Shaping a nanobody against a DUF4259 domain-containing protein

Our starting design is a nanobody, modelled with its three binding loops and part of its framework against a largely helical target, a DUF4259 domain-containing protein from Actinomycetes. Every structure and outcome here is a computational prediction, and none comes from an assay.

The target sequence: MNTPMEATRSAVAQVWQGVLDGTISRDEAHRWAAPWVEGDSGVEDPMTNSGLQHLHGFDLVWVDDARTTVRHGGGGLPAHTRTDVQQAFAAWRTACDSYDADPAGYLRRVKAAALAALSEESR

The starting nanobody: QVQLVESGGGLVQAGGTLKLSCAASGSISSFDVMAWYRQAPGKQRELVASITGSFITDYADSVKGRFTISKDNAENTLYLRMNSLKPEDTAVYYCKAIRFSFGRRYDYWGQGTQVTVSS

Modelled complex:
């Protein structure tokens, strides 16, 4: 089973769907996204970058019973359930539409949400 | 337990430059928002700069144009490059990360690194 060679929105969607269908493992999705997430991306589309970040994290597992720490790969309970992955995919597709309709507005909302989260000190 | 470890602080003359680093256990790409805070003696801790994903940045007005936040996923490190330093920048600088895991939020803090700017 081949993963795409380029980082595009359609490639991100293909890999994400493959994870949901069981045809692409979470480890494969992580490895596919890693060159762009961990290296010099060269990808200008913010929504492609957002998708790559999600795929890069789907192999995260809890390292402790208290579920406070994660690592990439290995044995353990996945940090993201299949339902989490499915819901994130739907949300990502909606975000792509929102970005395309109003790129500047979308980015302003993302920044505002980040600042709001930072103003909430701790849980 | 995720650990964030700051380094790069020190004593510098006004007008100088420092580059702070924040090394993370695990992958830095797993965090949705990362930020630098600072706390001067007798003052409340304040947000200095933030980065969402790899590219959406924001800065406190007092540091805008002088400080630059960046992520290097290959080196698994968050940076704060501080130019044109002023005595008012003297503080302990803290790295913060936030990860959202579908309905849950996890906040992580470093231990801090001291920056002292002499006139």
């Amino acid at each position: 089973m081949n993963t795409p060679m380029e980082a595009t929105r359609s490639a991100v969607a293909q890999v994400w769907q493959g994870v949901l269908d069981g045809t692409i493992s979470r480890d494969e999705a992580h490895r596919w996204a890693a060159p762009w997430v961990e290296g010099d991306s060269g990808v200008e589309d913010p929504m492609t970058n957002s998708g790559l970040q999600h795929l890069h994290g789907f192999d995260l597992v809890w390292v402790d019973d208290a579920r406070t720490t994660v690592r990439h790969g290995g044995g353990g309970l996945p940090a993201h359930t299949r339902t989490d992955v499915q819901q994130a995919f739907a949300a990502w597709r909606t975000a792509c539409d929102s970005y395309d309709a109003d790129p500047a507005g979308y980015l302003r909302r993302v920044k505002a949400a980040a600042l709001a989260a930072l103003s909430e000190e701790s849980r | 337990q995720v650990q964030l470890v700051e380094s790069g602080g020190g004593l510098v003359q006004a007008g100088g430059t420092l580059k702070l680093s924040c090394a993370a256990s695990g992958s830095i790409s797993s965090f949705d928002v990362m930020a630098w805070y600072r706390q001067a003696p007798g003052k409340q801790r304040e947000l200095v700069a933030s980065i969402t994903g790899s590219f959406i940045t924001d800065y406190a007005d007092s540091v805008k144009g002088r400080f630059t936040i960046s992520k290097d996923n290959a080196e698994n490190t968050l940076y704060l490059r501080m130019n044109s330093l002023k005595p008012e920048d003297t503080a302990v600088y803290y790295c913060k990360a936030i990860r959202f895991s579908f309905g849950r939020r996890y906040d992580y803090w470093g231990q801090g690194t001291q920056v002292t700017v002499s006139s």

We number residues sequentially along each chain, without an antibody numbering scheme. The binder's Val33, Ala35, Tyr37, Leu47 and Ile98 gather around Leu118, on a helix near the target's C-terminus. CDR2 lies along that helix, CDR1 hydrogen-bonds to the target's His56, and CDR3 reaches its Trp62 and Glu120. Each trial mutates the best binder so far, which we call the parent sequence.

We begin with threonine 52 to isoleucine, serine 101 to alanine and phenylalanine 102 to glycine. On the target, the threonine touches Ala114, the serine grazes His80, and the phenylalanine rests on Asp84 and Ala88. Together these mutations are predicted to favor complex formation strongly, and the variant becomes the parent sequence. Ile52 now spans the target's Val110, Lys111 and Ala114, Ala101 meets its Trp62, and Gly102 makes little contact. Isoleucine plausibly suits that greasy helix face, but we cannot divide the credit.

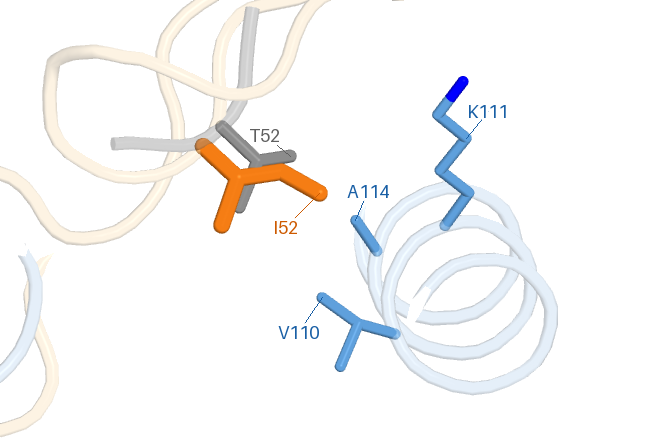
Threonine 52 to isoleucine beside the target's Val110, Lys111 and Ala114, with the old side chain gray, the new one orange and target residues blue. In every panel, a dashed line is a polar contact in that particular model; the text follows the consensus of the predictions, so the two can differ.

Next is serine 30 to arginine, where the serine only brushes the target's Gln53, Leu60 and Val70. Given this mutation, the variant is expected to fall far short of the parent sequence in binding. The arginine hydrogen-bonds to the target's backbone at Val37 and Gly39, but the binder shifts and its Ser29 loses the bond to the target's His56. Making room for a long side chain apparently costs more than it earns.

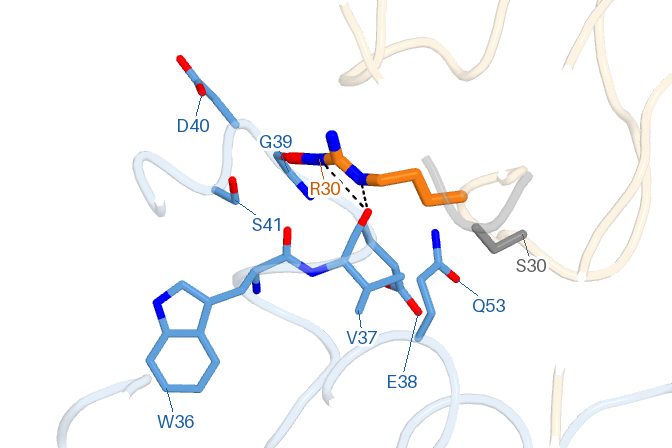
Serine 30 to arginine, with the target's Val37, Gly39 and Gln53.

Now we combine serine 30 to arginine, phenylalanine 55 to tryptophan and arginine 105 to glutamine. Phe55 rests on the target's Pro46, while Arg105 forms a salt bridge with its Glu120 and bonds to the nearby backbone. The predicted verdict is a large loss. No reliable binding arrangement emerges, and since Arg30 hurts by itself, we learn little about the other two.

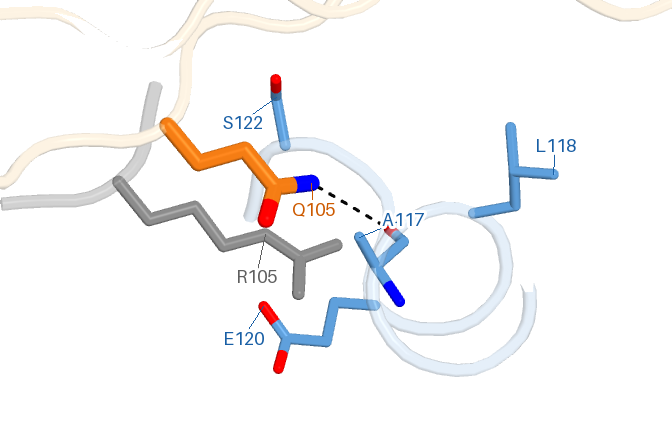
Arginine 105 to glutamine, near the target's Ala117 and Glu120.

Consider phenylalanine 100 to tryptophan, at a residue that just skims the target's His80. Modelled binding strength is much lower than for the parent sequence. The tryptophan does lean on the target's Ala117, so the contacts don't explain the drop.

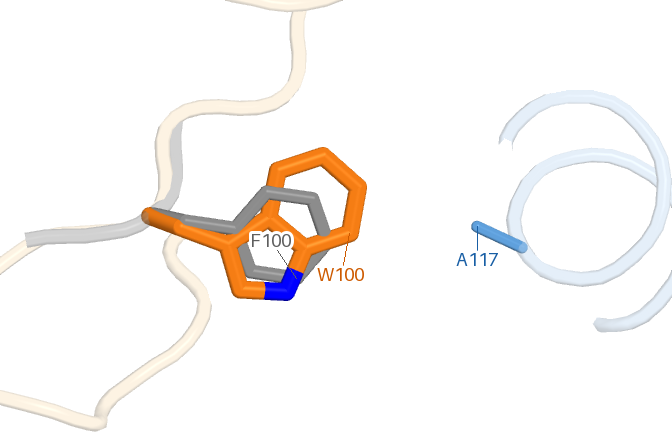
Phenylalanine 100 to tryptophan, with the target's Ala117.

Serine 29 to phenylalanine replaces a residue that hydrogen-bonds to the target's His56 and, through its backbone, to Gln53. The predicted affinity declines sharply. Both bonds disappear, and the ring hardly reaches the target's His56 and His72. This spot probably needs a small polar group.

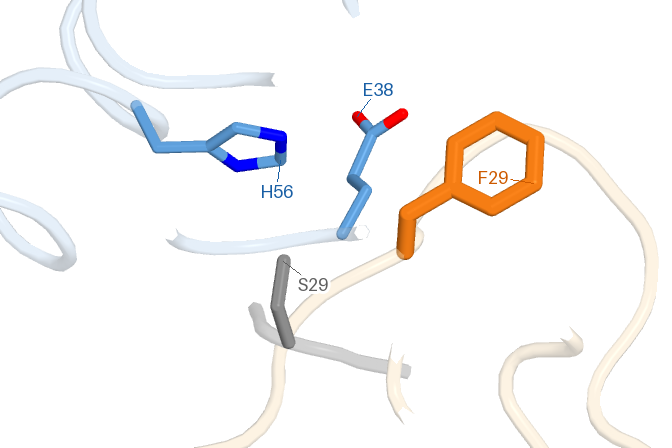
Serine 29 to phenylalanine, with the target's Glu38 and His56.

Arginine 104 to glycine removes a side chain with no consistent target contact. The variant is predicted to be a much weaker binder than the parent sequence, and its placement becomes uncertain. Perhaps glycine loosens CDR3, though the contacts cannot tell us.

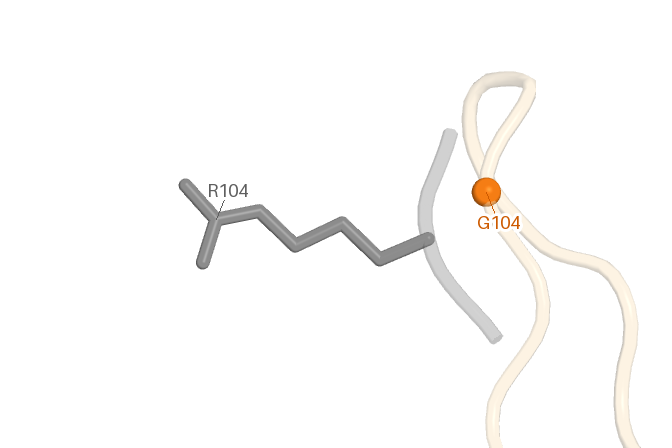
Arginine 104 to glycine, with no target residue close enough to draw.

Then come phenylalanine 55 to tryptophan, phenylalanine 100 to tryptophan and arginine 104 to glycine together. Of the old residues, only Phe55 has a firm contact, with the target's Pro46. The combination likely disfavors complex formation. Trp55 finds no steady partner, and the other two only graze the target. The loss is milder than with either CDR3 mutation alone, so these effects do not simply add.

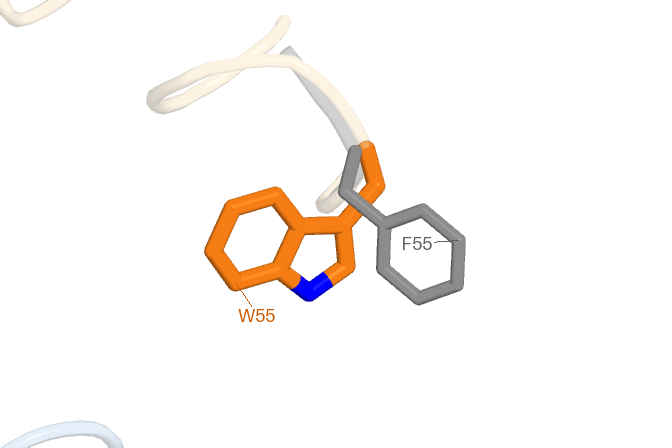
Phenylalanine 55 to tryptophan, with no target residue close enough to draw.

With alanine 101 to arginine, we change a residue nestled against the target's Trp62. This variant is expected to fall well below the parent sequence in binding. It has no dependable position on the target, and a long, charged side chain may simply not fit beside that ring.

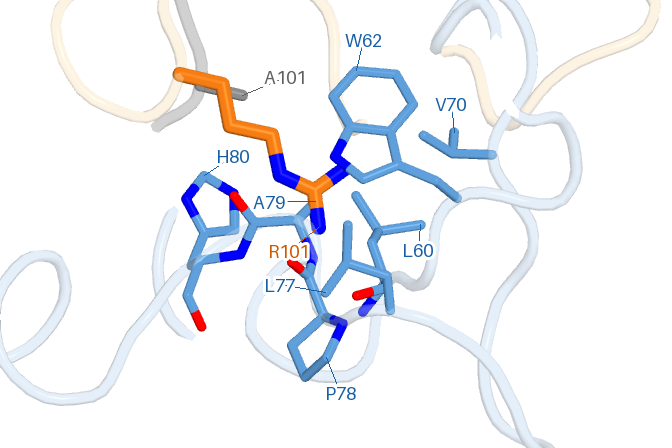
Alanine 101 to arginine, laid onto the earlier pose near the target's Leu60, Trp62 and His80.

We now take arginine 105 to glutamine alone. The arginine contacts the target's Ala117 and Glu120, including that salt bridge. The computed verdict is a gain, and this becomes the parent sequence. Glutamine keeps the packing and backbone hydrogen bond at the target's Ala117 but lets go of Glu120. Elsewhere, the binder's Phe100 reaches Ala117, and its Ala74 regains a backbone bond with the target's Glu38. The shorter side chain may let the binder settle better, and an exposed salt bridge is often worth little.

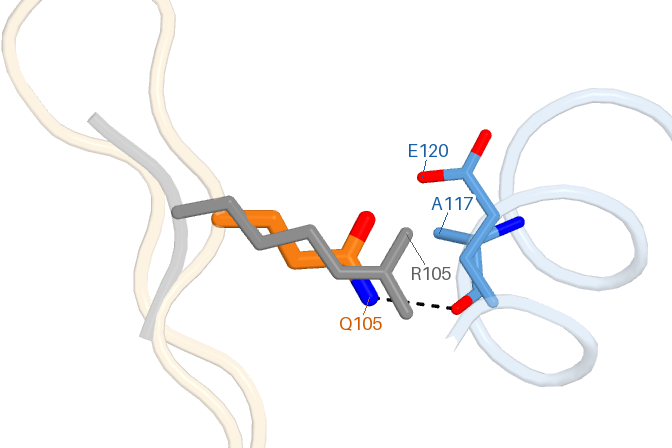
Arginine 105 to glutamine, with the target's Ala117 and Glu120.

We return to serine 30 to arginine, in a parent sequence where the serine hydrogen-bonds to the target's Gln53. Predicted binding strength is far lower. No convincing complex forms, which again suggests too little room for arginine.

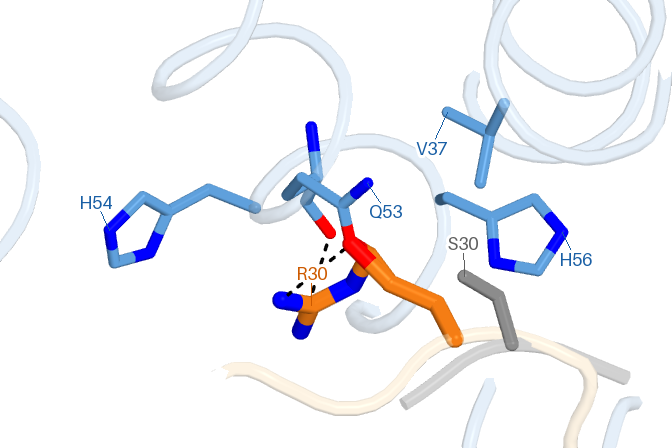
Serine 30 to arginine, near the target's Val37, Gln53 and His56.

The next trial joins phenylalanine 100 to leucine, glutamine 105 to arginine and aspartate 107 to glutamine. The first two touch the target's Ala117, and the aspartate sits near its like-charged Glu121. Computed affinity falls steeply. Arg105 reaches the target's Glu120 again, but Leu100 has no steady contact, and the binder moves, losing CDR1 contacts with the target's Glu38, Gln53 and Val70. Any benefit from removing the charge repulsion is hidden.

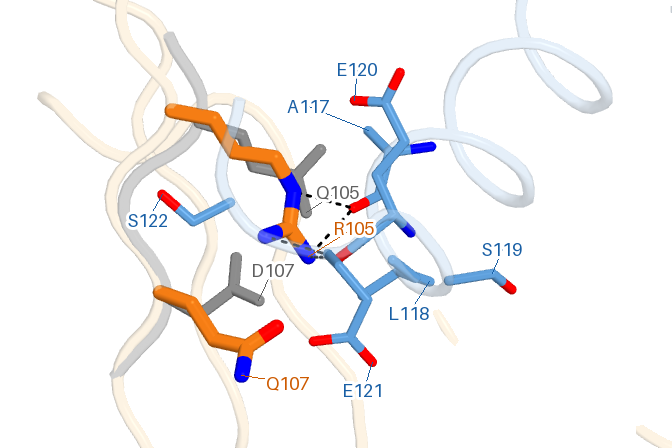
Glutamine 105 to arginine and aspartate 107 to glutamine, with the target's Ala117, Glu120 and Glu121.

Now take serine 30 to isoleucine, phenylalanine 31 to asparagine and glycine 102 to alanine. Ser30 bonds to the target's Gln53, Phe31 brushes it, and Gly102 pairs backbone to backbone with the target's Ala79. This variant is modelled as a far weaker binder, with no trustworthy placement. Isoleucine cannot make the serine's side-chain bond, and alanine may restrict the CDR3 turn, but neither effect is isolated.

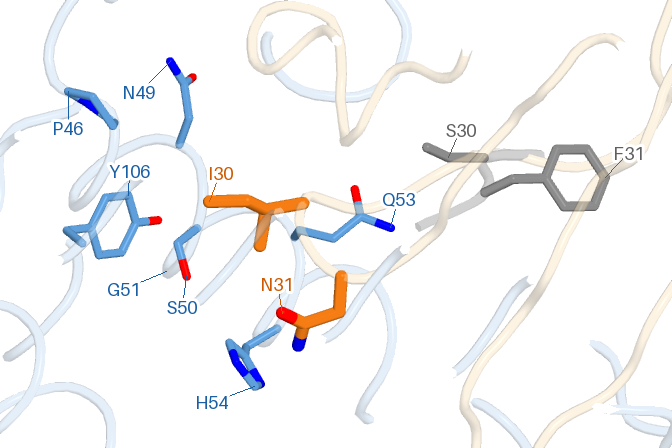
Serine 30 to isoleucine and phenylalanine 31 to asparagine, laid onto the earlier pose near the target's Asn49, Gln53 and His54.

We revisit arginine 104 to glycine, with the arginine now lying against the target's Arg67 despite their like charges. The mutation likely disfavors complex formation strongly. Glycine makes no lasting contact, and the binder slides, giving up CDR1 contacts with the target's Glu38, Gln53 and Val70. The arginine may help hold the loop in shape.

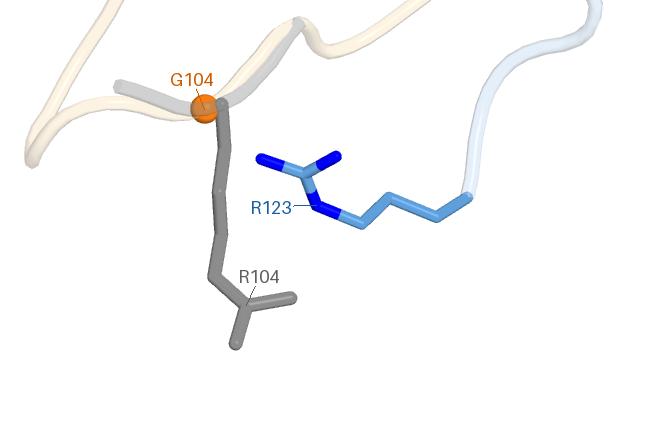
Arginine 104 to glycine, with the target's Arg123.

Valine 33 to tyrosine alters a residue packed against the target's Ala114 and Leu118. We expect the variant to trail the parent sequence badly in binding. Tyrosine keeps Ala114 but loses Leu118, and the binder shifts, shedding those same CDR1 contacts. The ring is probably too large for this space.

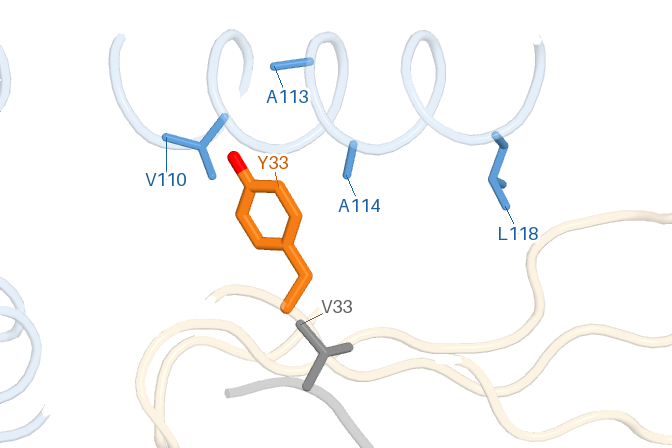
Valine 33 to tyrosine, with the target's Ala114 and Leu118.

Arginine 104 to aspartate reverses the charge next to the target's Arg67. The predicted verdict is a loss. The aspartate forms a salt bridge with the target's Arg123 instead, while the binder moves and those CDR1 contacts go again. As with glycine, losing the arginine seems to unsettle the wider fit.

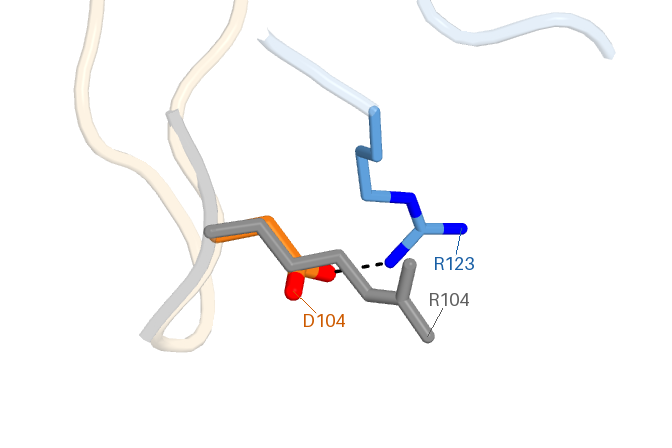
Arginine 104 to aspartate, with the target's Arg123.

Here we group serine 29 to phenylalanine, serine 30 to arginine and phenylalanine 100 to tryptophan. The serines bond to the target's Glu38, His56 and Gln53, and Phe100 touches its Ala117. Modelled binding strength is far below that of the parent sequence. In a shifted complex, Phe29 makes only glancing contacts, Arg30 bonds to the target's backbone, and Trp100 meets its Ala114. Each was unfavorable alone, and they do not rescue one another.

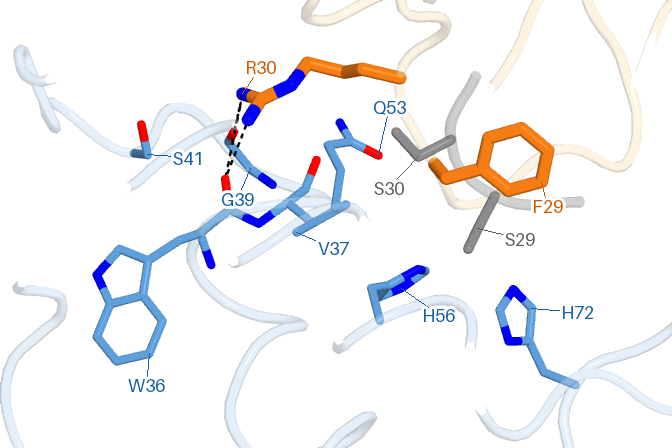
Serine 29 to phenylalanine and serine 30 to arginine, with the target's Val37, Gly39, Gln53 and His56.

Another trial brings phenylalanine 31 to leucine, phenylalanine 55 to tryptophan and arginine 104 to glycine. On the target, these residues respectively skim Gln53, cover Pro46 and Asn49, and lean on Arg67. Predicted affinity drops a long way, and the binder cannot be placed with confidence. Gly104 could account for that alone.

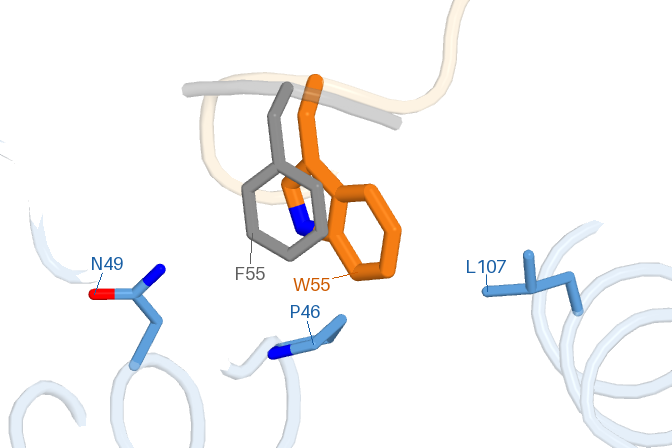
Phenylalanine 55 to tryptophan, near the target's Pro46, Asn49 and Leu107.

Tyrosine 106 to tryptophan replaces a residue that hydrogen-bonds to the target's Trp62 and Arg67 backbone and rests on its Thr68 and Val70. The variant is computed to be a much weaker binder than the parent sequence. Tryptophan still packs here but makes neither bond, which suggests that the tyrosine's hydroxyl matters.

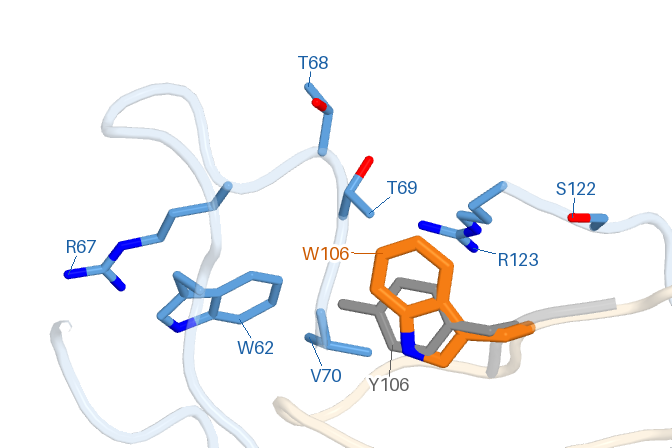
Tyrosine 106 to tryptophan, with the target's Trp62, Arg67, Thr68 and Val70.

The best design overall therefore carries threonine 52 to isoleucine, serine 101 to alanine, phenylalanine 102 to glycine and arginine 105 to glutamine. It is predicted to bind far better than the start, with moderate confidence in the modelled interface.

Its sequence: QVQLVESGGGLVQAGGTLKLSCAASGSISSFDVMAWYRQAPGKQRELVASIIGSFITDYADSVKGRFTISKDNAENTLYLRMNSLKPEDTAVYYCKAIRFAGGRQYDYWGQGTQVTVSS

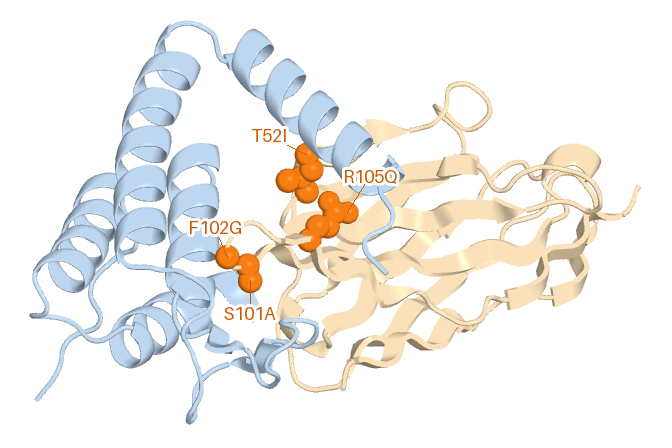
The final complex, with the target pale blue, the binder pale orange and side chains that differ from the start as orange spheres.

So what does this target want? The predictions favor compact hydrophobic side chains along its helix from Val110 to Leu118, with the binder's Val33 in the cluster around Leu118 and Ile52 nearby. They favor small hydrogen-bonding serines at binder positions 29 and 30, facing the target's Glu38, Gln53 and His56. In CDR3, they favor keeping Phe100 and Arg104, glutamine at 105 against the target's Ala117, and tyrosine at 106 beside its Trp62. Small residues at binder positions 101 and 102 also fit, though their benefit is seen only together with Ile52. They disfavor added bulk at binder positions 29, 30, 33, 100, 101 and 106, and any new salt bridge or hydrogen bond that comes at the cost of the existing CDR1 contacts.